# Fitting a nanobody around a phenylalanine on a maturase domain

A phenylalanine on a loop of the target sat at the heart of this binding site, its ring flanked by leucine and alanine side chains from a nanobody. The target was a group II intron maturase-specific domain-containing protein from Bacteroidota, or possibly one domain of it.

Target sequence: MSKITGKLFLGFDCAISISSKKRIAEKMKELDIVYLTHKSIVGVAQFLEPYIRGWVNYYGKFRLSALNPVFQLLKRRLVMWARKRYKRYKTSLNRAHDWLERVRAQFPGLFYHWRLGFY

Starting nanobody: EVQLVESGGGLVQPGRSLTLSCAASGFTVSSYVMGWYRQAPGKQRELVAAIDKGRTAYADSVKGRFTISRDNAKNSIYLQMNSLRPEDTALYYCARDERHTLEEEDLVWGQGTQVTVSS

Here is the predicted structure of the unmutated complex.
Amino acid sequence: MSKITGKLFLGFDCAISISSKKRIAEKMKELDIVYLTHKSIVGVAQFLEPYIRGWVNYYGKFRLSALNPVFQLLKRRLVMWARKRYKRYKTSLNRAHDWLERVRAQFPGLFYHWRLGFY
Amino acid sequence: EVQLVESGGGLVQPGRSLTLSCAASGFTVSSYVMGWYRQAPGKQRELVAAIDKGRTAYADSVKGRFTISRDNAKNSIYLQMNSLRPEDTALYYCARDERHTLEEEDLVWGQGTQVTVSS
């Protein structure tokens, strides 16, 4: 929440519900994201695009910022995927995270949610 | 033996178009993340575009102007460059990403083809 505007606006319920977060987390597990190690990051982005669009459309009707926890969970799954995909990142969460950030810097529109400002 | 042969570079005026070609041998282009990189004088080599299994990604500086494509029958990739600007002047390289990391250390690339955009 912006520090500038936090006091002047009554909050509507912008948070995604606990049950909705649980449902999305189960869908991410069902999609087996961490184990899509036969794909490149470009291939993972292609595979996930319809699901990411669906989450934005269904759960983001009121405020896109309500999806921040969803995309933080997705980021953790992609970092874990990178650790399983690449031996050079297997033992270092920081190196896998930094790699993913370098990809985003080069291709900020690779994933749909990156285009919307979620990192 | 793996070979990548770029062609199609040249001297052009601003606003014009060029198509770069990359003929690959010794491997199947559809099995790898393929990319176009460029290096301007005094600058580091930068990723311009990548393609994997029908998904494409572009650097922000060329998005909307450049299009990467693949012809599996000719085992080739292409870079269509429209609305060329002087800042697009560079040596352009076709590259195969050995480990699908988009990291320079994992690239096999050709000799490059020079594109010069000047009035």
């Amino acid at each position: 929440m912006s520090k500038i505007t936090g006091k002047l606006f009554l909050g509507f319920d912008c948070a995604i519900s606990i049950s909705s977060k649980k449902r999305i987390a189960e869908k991410m597990k069902e999609l087996d994201i961490v184990y899509l190690t036969h794909k490149s990051i470009v291939g993972v982005a292609q595979f996930l695009e319809p699901y990411i669009r669906g989450w934005v459309n269904y759960y983001g009707k009121f405020r896109l910022s309500a999806l921040n926890p969803v995309f933080q969970l997705l980021k953790r799954r992609l970092v874990m995927w990178a650790r399983k995909r690449y031996k050079r990142y297997k033992t270092s969460l920081n190196r896998a995270h930094d790699w993913l950030e370098r990809v985003r810097a080069q291709f900020p529109g690779l994933f749909y949610h990156w285009r919307l400002g979620f990192y | 033996e793996v070979q990548l042969v770029e062609s199609g570079g040249g001297l052009v005026q601003p606003g014009r178009s060029l198509t770069l070609s990359c003929a690959a041998s010794g491997f199947t282009v559809s099995s790898y993340v393929m990319g176009w990189y460029r290096q301007a004088p005094g600058k580091q080599r930068e990723l311009v575009a990548a393609i994997d299994k029908g998904r494409t990604a572009y650097a922000d500086s060329v998005k909307g102007r450049f299009t990467i494509s693949r012809d599996n029958a000719k085992n080739s990739i292409y870079l269509q460059m429209n609305s060329l600007r002087p800042e697009d002047t560079a040596l352009y390289y076709c590259a195969r990403d050995e480990r699908h990391t988009l990291e320079e250390e994992d690239l096999v690339w050709g000799q490059g083809t020079q594109v010069t955009v000047s009035s």

All structures, and all gains, losses and neutral effects, were estimated by computation rather than measured. Residues are numbered sequentially along each chain, without an antibody numbering scheme.

That phenylalanine was the target's F107. The nanobody's CDR2 loop lay against it and target V42, while CDR3 also reached target Y86, R88 and W99. Each step made one or two substitutions in the template, the best nanobody so far, and was compared with it.

## CDR2 beside target Q46 and F107

Step 1 made K53T, replacing a lysine that only grazed target Q46. The substitution was predicted to be harmful. The variant could not be placed on the target with confidence, and so faint an original contact did not explain why.

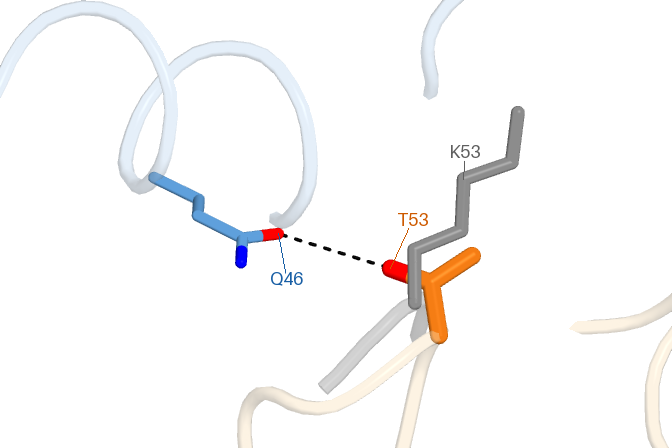
K53T near target Q46, with the old side chain in gray, the new one in orange and target residues in blue. In every panel, a dashed line is a polar contact in that particular model; the text follows the consensus of the predictions, so the two can differ.

In step 2, G54L put a side chain on a glycine that had no consistent contact with the target. This was computed to be unfavorable, and no reliable binding geometry emerged. Glycine allows backbone angles that strain other residues, so leucine may have distorted the CDR2 turn.

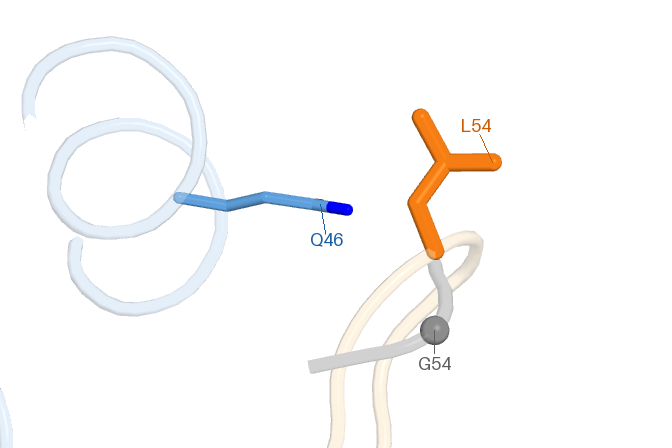
G54L, shown with target Q46.

Step 3 tried A50T, at an alanine resting against target F107. The result was a predicted loss, with no dependable model of the complex. Threonine branches close to the backbone and carries a hydroxyl, and either feature might have suited this nonpolar spot poorly.

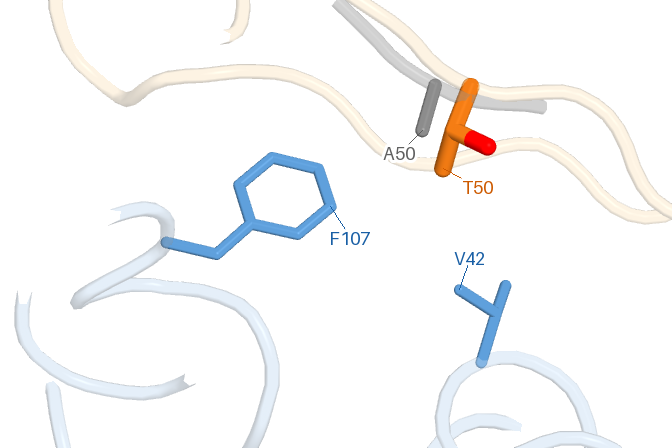
A50T beside target V42 and F107.

## The edge at target R88 and the flank of F107

Step 4, R99S, removed a CDR3 arginine whose positive charge lay near that of target R88. It was predicted to be harmless, and the template stayed as it was. The serine formed a hydrogen bond with target R88, but this apparently better pairing brought no clear benefit, perhaps because water already screened the repulsion.

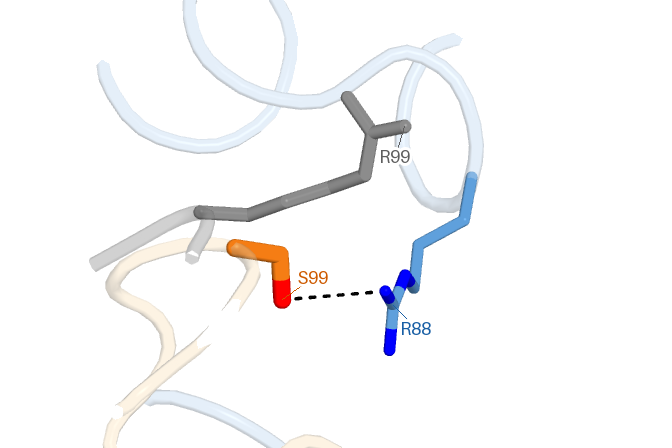
R99S next to target R88.

Step 5 combined A57L and T101Y. The alanine had touched target F107, while the threonine had leaned on target Y86 and made a backbone hydrogen bond to target W99. The pair was predicted to weaken binding, and the nanobody's placement became uncertain. Either larger side chain could have crowded the interface.

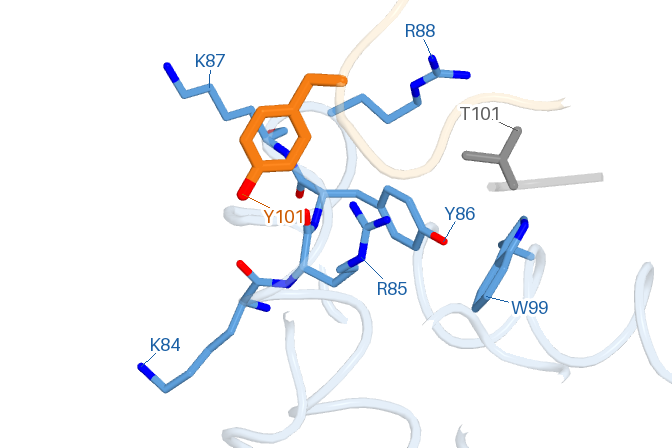
T101Y laid onto the earlier design's pose, among target residues including Y86, R88 and W99.

Step 6 paired A59T, at a residue just brushing target Q106 and F107, with D106Q, at an aspartate that formed a salt bridge with target R88. Together they were computed to be unfavorable, leaving no trustworthy arrangement to inspect. Losing the aspartate's pairing was a plausible cause, though the two effects could not be separated.

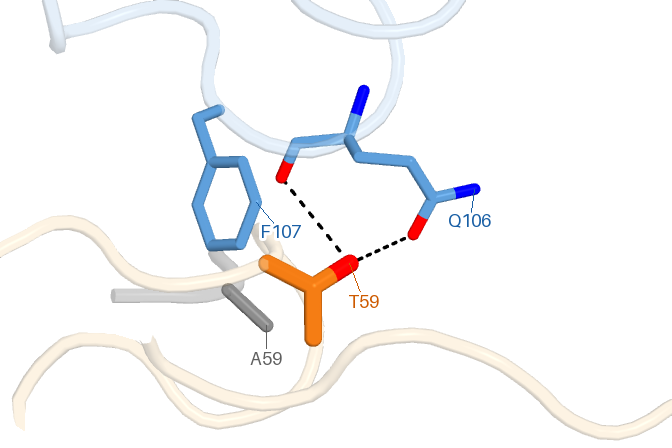
A59T beside target Q106 and F107.

## The hydrophobic patch at target V42 and F107

Step 7 returned to the nanobody's A50, against target F107, with A50M. The predicted effect was neutral, and the substitution was not kept. Methionine retained that contact and also reached target V42. Since this longer residue fitted, threonine's trouble had probably been branching or polarity rather than size.

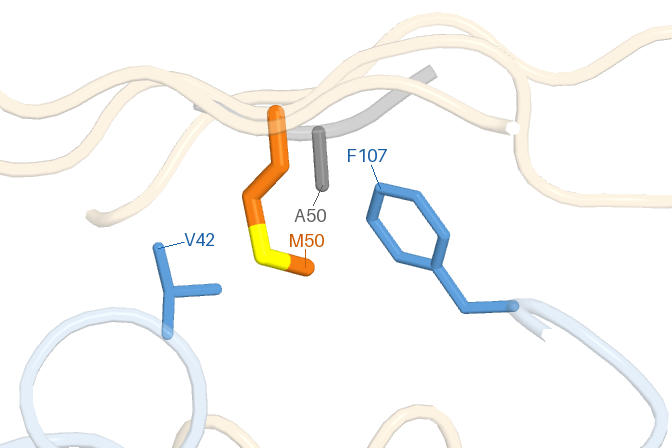
A50M with target V42 and F107.

In step 8, L102F changed a CDR3 leucine nestled against target V103 and F107. It was predicted to strengthen binding, and the variant became the template. The phenylalanine touched target I41, V42 and F107 and made a backbone hydrogen bond to target Q106. Elsewhere, nanobody R55 gained a hydrogen bond to target Q46, and nanobody R99 a backbone hydrogen bond to target Y86. The broad ring probably filled the hydrophobic patch more fully and helped neighboring residues settle.

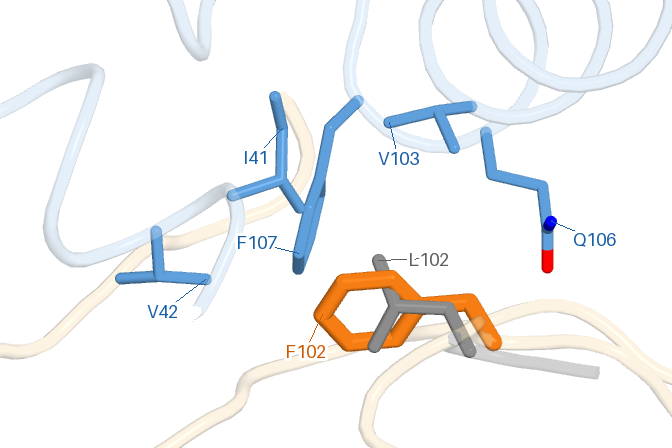
L102F among target I41, V42, V103, Q106 and F107.

Step 9 added A57V to the new template, enlarging an alanine that touched target F107. This was predicted to be harmless but was not carried forward. Valine contacted target V42 as well as F107, while nanobody A50 lost its contact with F107, so one contact may simply have offset another.

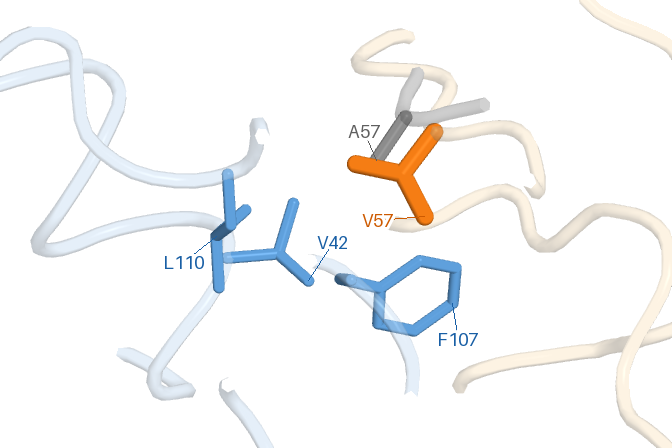
A57V near target V42, F107 and L110.

## The rim around target S40, Q46 and Y86

Step 10 made R55H and T101W. The arginine had lain against target Q46 and hydrogen-bonded to it, and the threonine had engaged target Y86 and W99. The predicted loss was large, and no convincing complex formed. As in step 5, an aromatic residue at position 101 may have been too bulky, but neither step tested that alone.

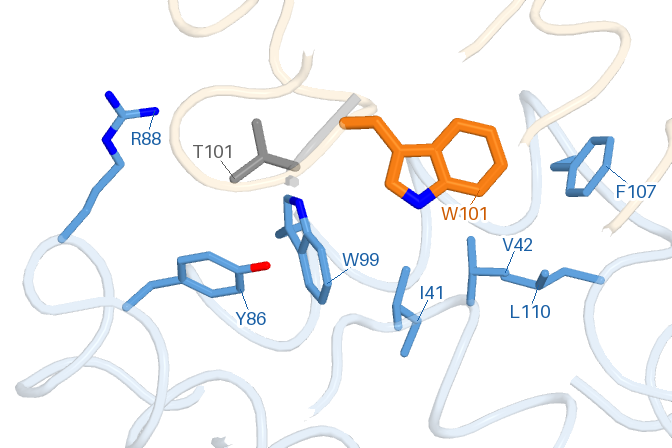
T101W with target residues including Y86, R88, W99 and F107.

Step 11 shortened the same threonine, beside target Y86 and W99, with T101A alone. The change was computed to be unfavorable. Alanine still touched both residues and kept the backbone hydrogen bond, but nanobody H100 lost its hydrogen bond to target R85. Nanobody R55 also traded its hydrogen bond to target Q46 for contacts with target V42, E49 and L110. Threonine may therefore have helped to position the loop.

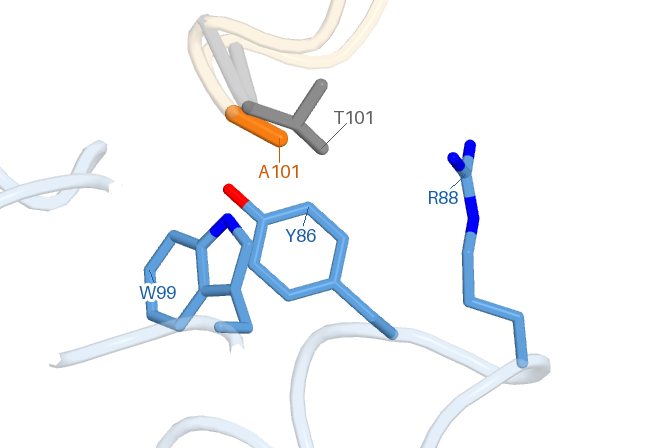
T101A beside target Y86, R88 and W99.

Step 12 brought together D52A and E104D. Nanobody D52 had hydrogen-bonded to target S40 and touched target V42, whereas E104 had no lasting partner. The combination was predicted to be harmful. Neither new residue held a steady contact, and nanobody R55 exchanged its hydrogen bond to target Q46 for a salt bridge with target E49. The lost D52 contacts seemed the likelier cause, though E104D could have contributed.

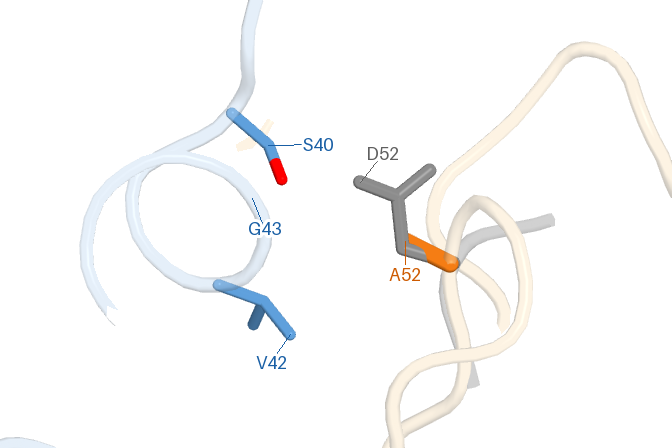
D52A facing target S40, V42 and G43.

In step 13, D106E lengthened the aspartate paired with target R88 by one carbon. This was predicted to weaken binding greatly, and the variant had no reliable position on the target. Because the charge was unchanged, the aspartate's exact reach, or its part in shaping CDR3, probably mattered.

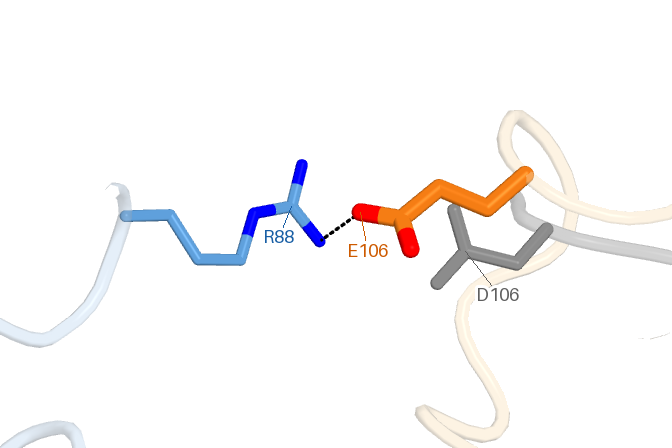
D106E next to target R88.

Step 14, T101S, took the methyl group from the threonine lying against target Y86 while keeping its hydroxyl. A predicted loss followed. Serine preserved that contact and the backbone hydrogen bond to target W99, and nanobody E105 gained packing against target R88, so the contacts offered no clear explanation. With alanine also unfavorable, threonine's branched shape appeared to be important.

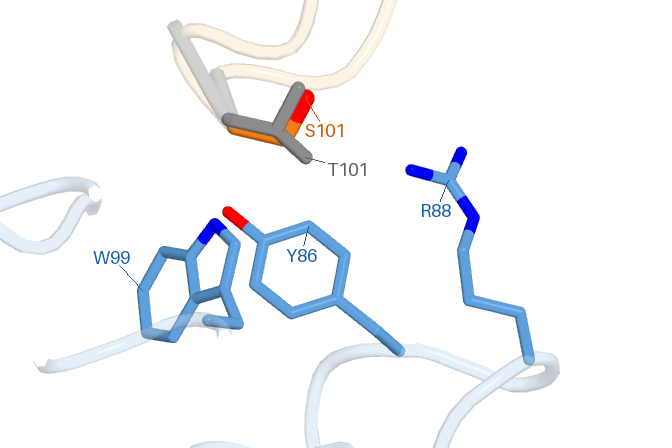
T101S with target Y86, R88 and W99.

Step 15 tested D52S alone, at the aspartate that met target S40 and V42. It was computed to be unfavorable. Serine still touched V42 but made no hydrogen bond to S40, and nanobody R55 lost its hydrogen bond to target Q46, although F102 gained a contact with target V103. Serine, like alanine, probably lacked the reach and charge that suited aspartate to target S40.

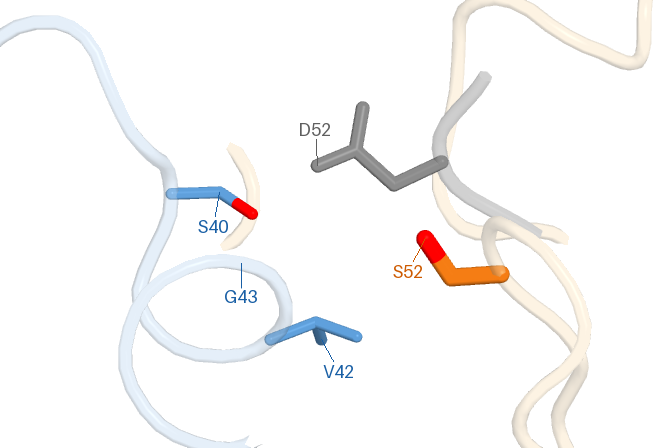
D52S facing target S40, V42 and G43.

Step 16 combined R55N and H100A. The arginine had touched and hydrogen-bonded to target Q46. The histidine had rested on target S40, with a hydrogen bond to target R85 and a backbone hydrogen bond to target Y86. The pair gave a large predicted gain, and both substitutions entered the template.

Asparagine kept only the packing against Q46, and alanine only the backbone bond to Y86, so no new contact explained the gain. Smaller side chains may have eased crowding, or less positive charge may have suited this arginine-rich target. Neither substitution could be credited alone.

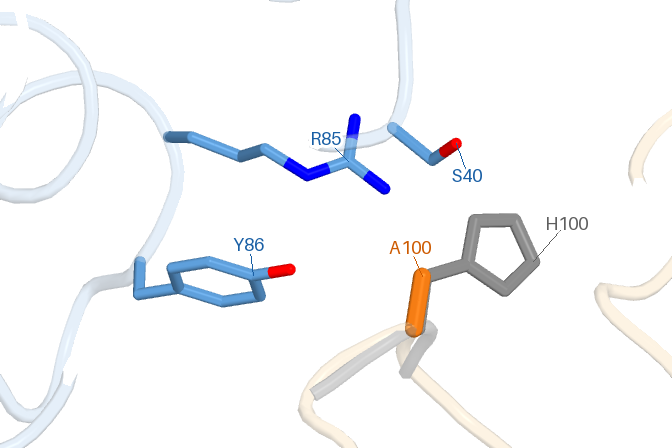
H100A among target S40, R85 and Y86.

## CDR2 against target F107

Step 17 tried A57V on this template, where the alanine still touched target F107. The computed effect was neutral, and alanine stayed. Valine made the same contact and added no other, suggesting room for a little more bulk but no reward for it.

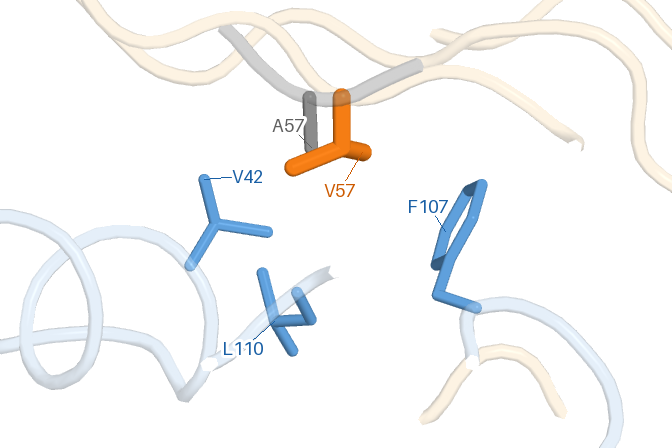
A57V shown with target V42, F107 and L110.

## The interface as a whole

The best design came from step 16 and carried R55N, H100A and L102F. It represented a large predicted gain over the start, and its interface was modelled with moderate confidence.

Final nanobody: EVQLVESGGGLVQPGRSLTLSCAASGFTVSSYVMGWYRQAPGKQRELVAAIDKGNTAYADSVKGRFTISRDNAKNSIYLQMNSLRPEDTALYYCARDERATFEEEDLVWGQGTQVTVSS

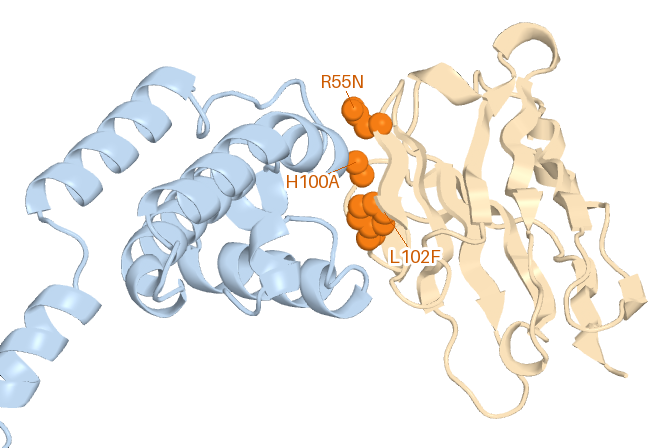
The final complex, with the target in pale blue, the nanobody in pale orange and the side chains that differ from the start as orange spheres.

The predictions favored a binder that covered target I41, V42 and F107 with nonpolar side chains, with phenylalanine preferred to leucine at nanobody position 102. Nanobody L47, A50 and A57 completed the packing around target F107. Methionine at 50 and valine at 57 were tolerated without benefit, whereas threonine at 50 was disfavored.

Around that core, the predictions favored specific shapes on the nanobody: aspartate at 52 for target S40, threonine at 101 against target Y86, and aspartate rather than glutamate at 106 for target R88. Asparagine at 55 and alanine at 100 were favored as a pair, despite making fewer hydrogen bonds. The changes to avoid were threonine at 53, leucine in place of G54, smaller side chains at 52 or 101 and, on the weaker evidence of paired substitutions, a large aromatic ring at 101.